The target is an anti-sigma factor antagonist from Acidobacteriaceae.

Target sequence: MSNEPLTIETAEGSTEATRILTLAGPLILSNIFDLQEDLRNHPAPTTIIDLSQVPYMDSAGMGVLINFYVSCQKHGRRLIVVAPNYRVIELFRLTRVDTLITIAASLEEAKAL

Starting binder sequence: QKKKKKGSSSGSSDEFIRKVIPIAIRIAKEFVRYVRKEGLDPSEAKSYFSFLLYNFRNVIRILLD

A model of the two together, with the target as the first chain:
């Protein structure tokens, strides 16, 4: 299997309080460390993770998301996940991550929260 | 006059922990099912397991802090 890269684009929302990460590529063990490091080093009151260009993820990706979510909850920060595809949302449902993490259908919807 | 109870703040944290732990376990179970079904190389499976343990250990550390 070829190593699929993960591209992380960052932007600030309309306010200083919001950080937007646009991910392109799968969230898997071989490529997840850059995301984990980025999330650790750049906490923000609200972090929006746009998954619209994420074709799939595995348990390593799930582990990073949960770890970050728990850190957010501890520090009074918000995590919003945007536009997971059918394959990713089914994984969220199987693990019940969807009962924990806020999921929005679009970036526009996430910004309105 | 009613007395302020420590438990309301503590209860919120305990409730959060009780919600997170079963989810972490489900993630680990789904990984184990994947390994069994796909017959992953033992070295690759070990790397994934080590990474999951690292992240869950960190979750527990944050929750206990």
């Amino acid at each position: 299997m070829s190593n699929e890269p993960l591209t992380i684009e960052t932007a600030e929302g309309s306010t200083e309080a919001t950080r937007i990460l646009t991910l392109a590529g799968p969230l898997i063990l071989s490529n997840i460390f850059d995301l984990q490091e980025d999330l650790r080093n750049h906490p923000a009151p609200t972090t929006i993770i746009d998954l619209s260009q994420v074709p799939y993820m595995d348990s390593a990706g799930m582990g990073v998301l949960i770890n970050f979510y728990v850190s957010c909850q501890k520090h009074g920060r918000r995590l919003i996940v945007v536009a997971p595809n059918y394959r990713v949302i089914e994984l969220f449902r199987l693990t019940r991550v969807d009962t924990l993490i806020t999921i929005a259908a679009s970036l526009e919807e996430a910004k309105a929260l | 006059q009613k007395k302020k109870k420590k438990g309301s703040s503590s209860g919120s944290s305990d409730e959060f922990i009780r919600k997170v732990i079963p989810i972490a376990i489900r993630i680990a179970k789904e990984f184990v099912r994947y390994v069994r079904k796909e017959g992953l190389d033992p070295s690759e499976a070990k790397s994934y397991f080590s990474f999951l343990l690292y992240n869950f250990r960190n979750v527990i550390r944050i929750l206990l802090d």

Every structure and outcome here is a computed prediction, not a laboratory measurement.

The first variant, Y34E, is predicted to leave binding about unchanged. In the binder's first helix, Tyr34 makes no steady contact, whereas glutamate hydrogen-bonds to the target's Ser59. It also sits near the like-charged target Asp58, and the binder's Tyr48 and Leu52 lose some packing, so gains and losses may cancel. The starting design remains the incumbent.

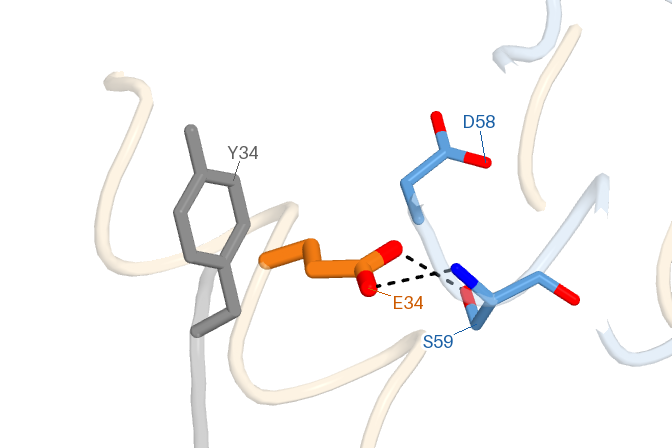
Y34E beside target Asp58 and Ser59, with the old side chain gray, the new one orange and target residues blue. In every panel, a dashed line is a polar contact in that particular model; the discussion ignores those that don't recur across predictions.

The binder with R26K should bind far less avidly than the incumbent. Arg26, in the first helix, hydrogen-bonds to the backbone of target Leu94 and lies against Thr95 and the like-charged Arg96. With lysine, no reliable complex emerges. Lysine may keep the repulsion without reproducing the hydrogen bond, but this is conjecture. The mutation is discarded.

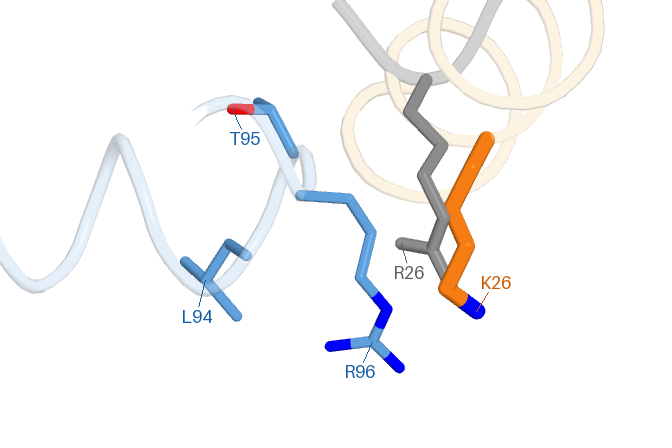
R26K with target Leu94, Thr95 and Arg96.

For K5M, predicted binding moves neither up nor down. The position lies in the binder's N-terminal loop, where neither side chain steadily touches the target. Lys5 stays.

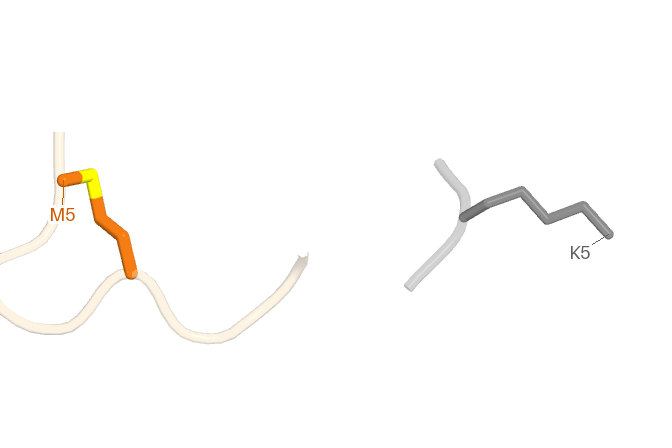
K5M, with the old binder laid onto the new pose and no target residue close enough to draw.

K19Q/I23M/L52T/V59T is predicted to weaken binding greatly. In the incumbent's first helix, Lys19 meets target Thr99 and Leu100, and Ile23 meets Arg96, Val97 and Leu100. In its second, Leu52 rests on target Ser59, and Val59 on Ile66, Asn67 and Val70. The variant has no dependable pose and is dropped. Lost hydrophobic packing is a plausible cause, though no single mutation can be blamed.

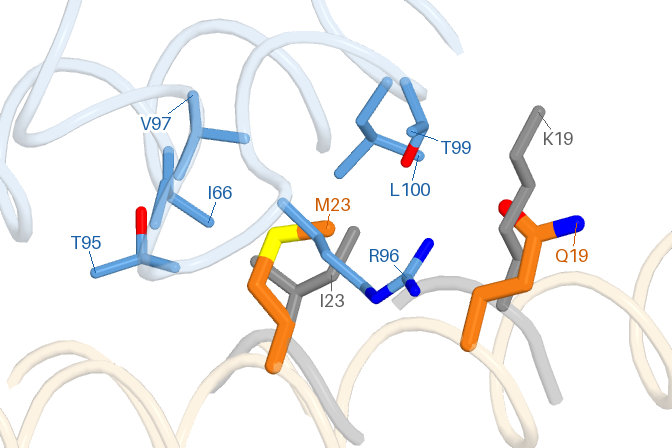
I23M and K19Q near target Arg96, Val97, Thr99 and Leu100.

With R26N/S47D/Y48L, the binder should hold the target more avidly. Asn26 hydrogen-bonds to the backbone of target Thr95 and removes a positive charge from beside Arg96. In the second helix, Asp47 only grazes target Leu29, as serine did, while Leu48 keeps tyrosine's packing on Leu29 and Ala60 but loses its hydrogen bond to Asp58. Relieved repulsion may help, but the mutations are not tested separately. All three enter the new incumbent.

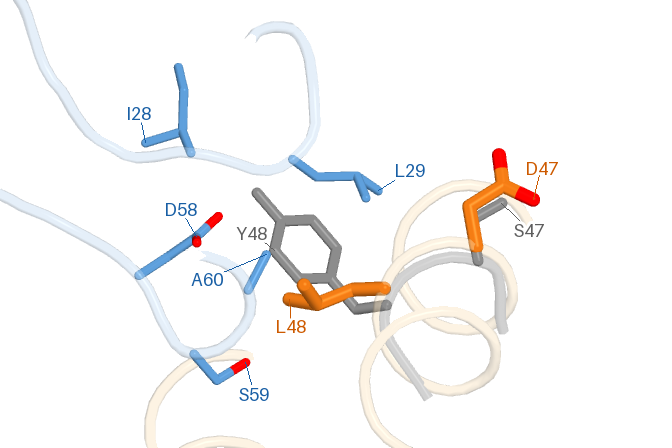
Y48L and S47D near target Leu29, Asp58, Ser59 and Ala60.

D47R sends predicted binding downward. Both side chains merely brush target Leu29, so the contacts do not explain the loss. Asp47 is retained.

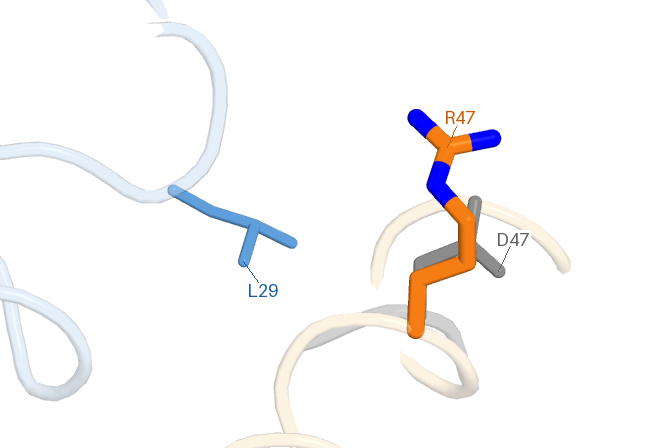
D47R beside target Leu29.

L48Q is predicted to strengthen binding. Glutamine gives up leucine's contact with target Ala60, but still lies against Leu29 and adds hydrogen bonds to Asp58 and Ser59. The binder's Phe31 also settles onto that serine. The site seems to suit a side chain whose carbon stem covers a hydrophobic neighbor while its tip pairs with polar ones. This variant becomes the incumbent.

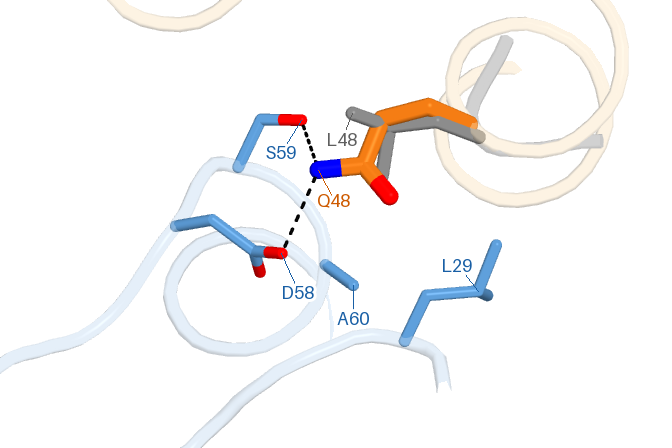
L48Q among target Leu29, Asp58, Ser59 and Ala60.

The binder with K4P should bind about as avidly as the incumbent. Proline restricts the backbone, but this loop position has no lasting target contact before or after. Lys4 stays.

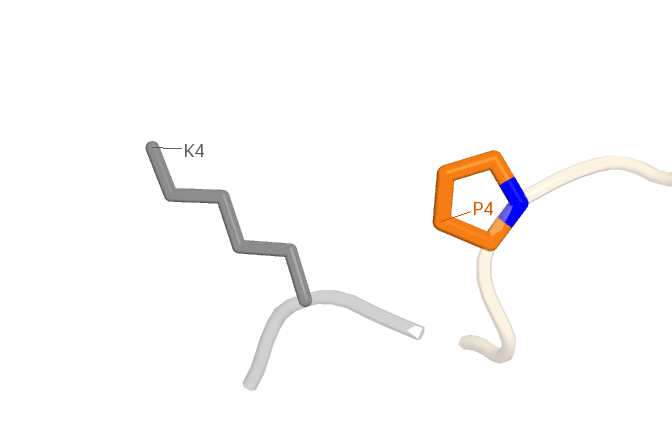
K4P, with the old binder laid onto the new pose and no target residue within drawing range.

For I27V/E44L/L52M/L63I, the predicted direction is downward. In the first helix, the shorter Val27 keeps target Met62 and Thr95 and gains Ser59, but no longer reaches Ile66 or Val97. In the second, Leu44 loses glutamate's contact with target Met1, Met52 still meets Ser59, and Ile63 scarcely reaches Val70, which leucine packed against. Hydrogen bonds also shift, with two gained at target Asn67 and one lost at Gln36. Thinner hydrophobic packing may explain the result, and the incumbent stands.

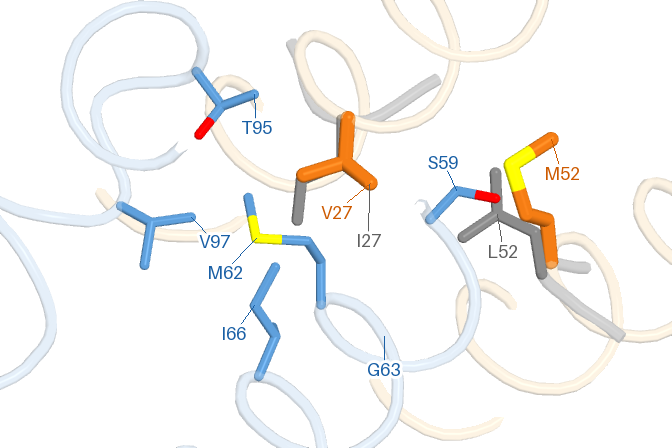
I27V and L52M near target Ser59, Met62, Ile66, Thr95 and Val97.

I23Q/E30L/F31N/N58R is predicted to weaken binding severely. The incumbent's Ile23 lies against target Arg96, Val97 and Leu100, its Glu30 against Leu91 and Thr95, and its Phe31 against Ser59, while its Asn58 hardly meets Asn67. The variant cannot be placed with confidence and is rejected. Making positions 23 and 31 polar may strip away useful packing, although neither change is isolated.

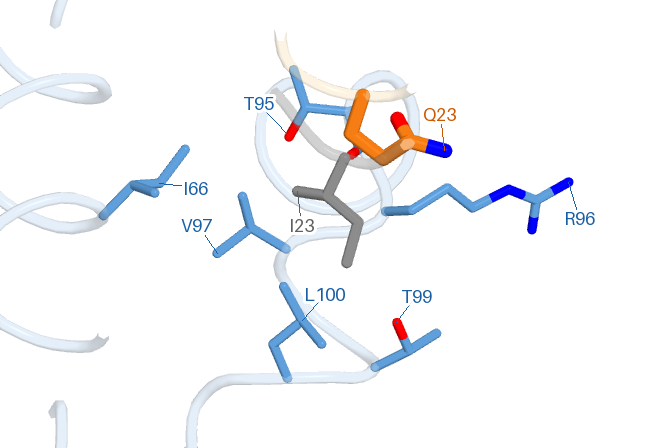
I23Q near target Arg96, Val97 and Leu100.

The binder with I62W should bind much less avidly. Near the end of the second helix, Ile62 fits against target Val70, Ser71 and Lys74, whereas tryptophan reaches only Lys74. Its broad, rigid ring is probably too bulky to sit where isoleucine does. Ile62 is kept.

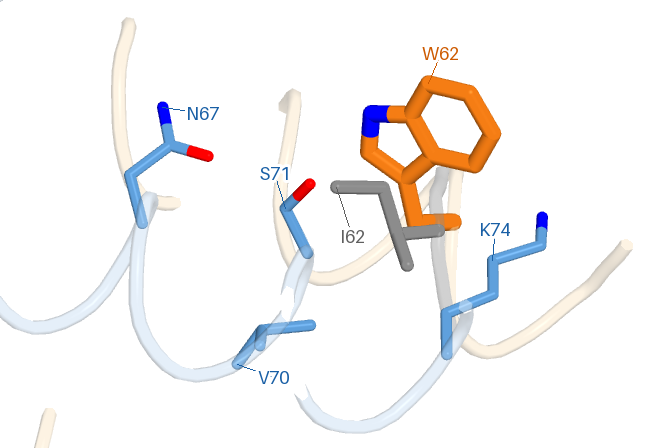
I62W with target Asn67, Val70, Ser71 and Lys74.

E30K/L52R/N58T brings a steep fall in predicted binding. It replaces the binder side chains that rest on target Leu91 and Thr95, pack against Ser59 and graze Asn67, respectively, and no trustworthy pose results. Lys30 would bring positive charge toward target Arg93 and Arg96, and Arg52 would put a charge where leucine packed. Either could be costly, and the variant is set aside.

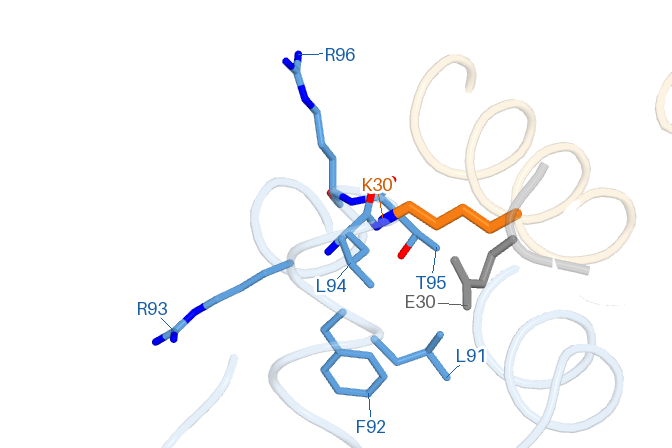
E30K, with the variant laid onto the earlier design's pose, near target Leu91, Arg93, Thr95 and Arg96.

F31M/F51L/L52I is predicted to weaken binding sharply. The binder's Met31 and Ile52 both preserve contact with target Ser59. Its Phe51, however, spanned target Leu29, Ile32, Phe33, Gln36, Ala60 and Val64, and leucine retains only Leu29, Phe33 and Ala60. An underfilled hydrophobic pocket is the likeliest explanation, though F51L is not tested alone. The incumbent is unchanged.

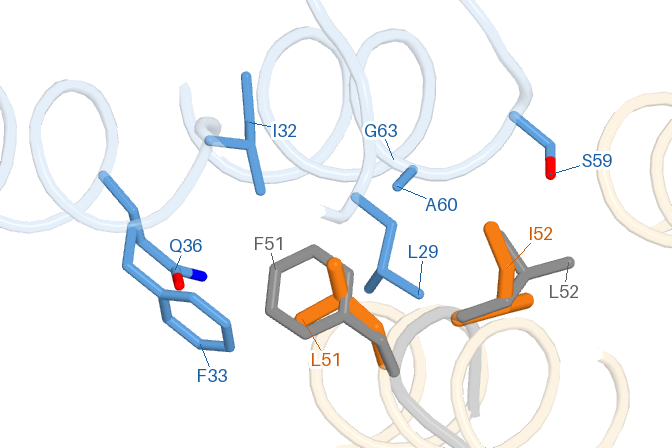
F51L and L52I near target Leu29, Ile32, Phe33, Gln36, Ser59 and Ala60.

K5M, now made on the current incumbent, should again give about the same avidity. The loop residue still forms no steady contact and remains lysine.

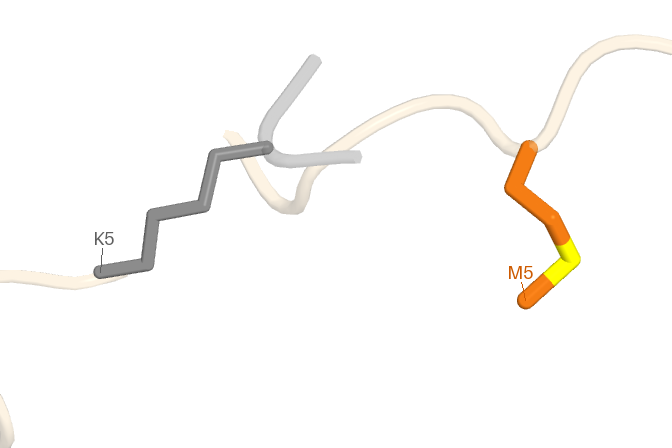
K5M, with the old binder laid onto the new pose and no target residue near enough to show.

With F16L/K19E/N55E/V59T, predicted binding moves upward. In the first helix, Leu16 keeps target Tyr69 and Gln73 and trades Val70 for Lys74, while Glu19 rests on Leu100 as lysine did. The binder's Ser13 gains a hydrogen bond to target Lys74. In the second helix, Glu55 keeps the hydrogen bond to target Gln36 and adds packing on Val64, but loses the bond to Asn67. The binder's Thr59 now bonds to Asn67, giving up target Ile66 while still covering Val70.

Threonine's hydroxyl and methyl groups plausibly suit this mixed surface, although the credit belongs to the set. V59T also appeared in a variant with no dependable pose, so its effect cannot be read from either group alone. All four mutations pass into the new incumbent.

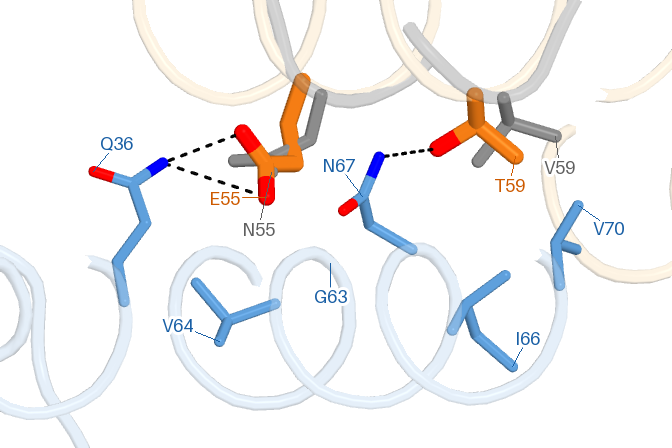
N55E and V59T with target Gln36, Val64, Asn67 and Val70.

I27L is predicted to weaken binding greatly. Leucine keeps isoleucine's contacts with target Ser59, Met62 and Thr95 but loses Val97. Elsewhere, the binder's Glu30 and Gln48 gain packing, while its Phe51 and Glu55 lose some. Because the two side chains are isomers, the loss points to shape: moving the branch may disturb how both helices sit. Ile27 stays.

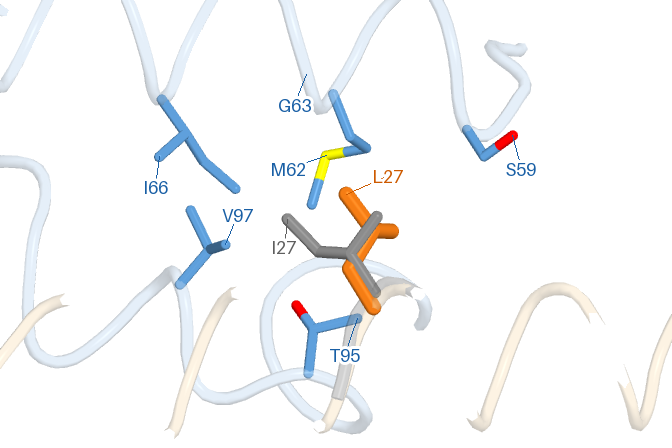
I27L among target Ser59, Met62, Thr95 and Val97.

The binder with L16G/I27D/E30R/L63E should bind far less avidly, and it yields no credible complex. Gly16 removes the side chain that met target Tyr69, Gln73 and Lys74. Asp27 and Glu63 put charges where hydrophobic residues covered target Met62, Val97 and Val70, and Arg30 reverses the charge beside Leu91 and Thr95. Any of these could contribute, and none is kept.

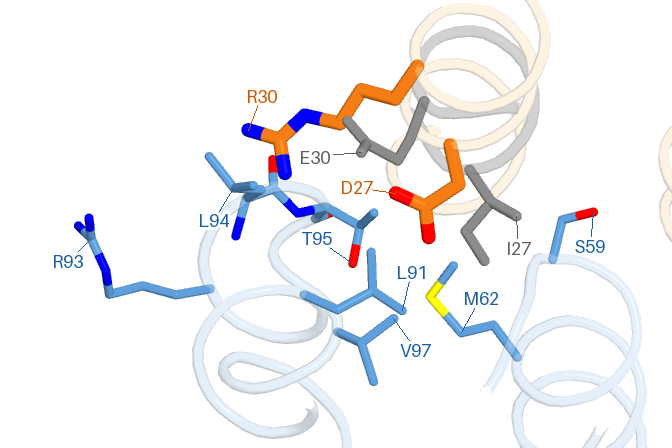
I27D and E30R, with the variant laid onto the earlier design's pose, near target Met62, Leu91, Thr95 and Val97.

The best design overall carries F16L/K19E/R26N/S47D/Y48Q/N55E/V59T. It has a confidently modelled interface and is predicted to bind far better than the starting design.

Final binder sequence: QKKKKKGSSSGSSDELIREVIPIAINIAKEFVRYVRKEGLDPSEAKDQFSFLLYEFRNTIRILLD

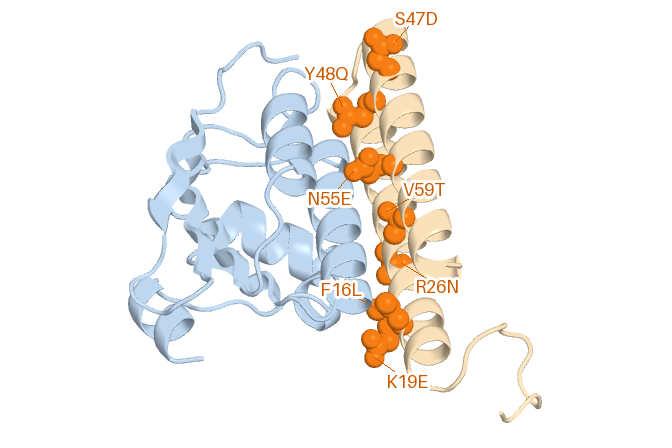
The whole final complex, with the target pale blue, the binder pale orange and side chains that differ from the start as orange spheres.

For this target, the predictions favor closely fitted hydrophobic side chains on both binder helices. The clearest cases are Ile27, against target Met62 and Val97, and Ile62, against target Val70, Ser71 and Lys74. Grouped mutations also support a large aromatic at binder position 51, in the pocket around target Ile32, Phe33 and Val64, and aliphatic residues at binder positions 23, 52 and 63.

Around this packing, the predictions favor polar side chains with hydrogen-bond partners, above all the binder's Gln48 with target Asp58 and Ser59. Less certainly, they favor the binder's Asn26, Glu55 and Thr59, paired respectively with the target's Thr95 backbone, Gln36 and Asn67. They disfavor leucine at binder position 27, tryptophan at 62, lysine at 26, arginine at 47, and probably positive charge at 30 or new charges in the hydrophobic contacts. The mutations tried at loop positions 4 and 5 make little predicted difference.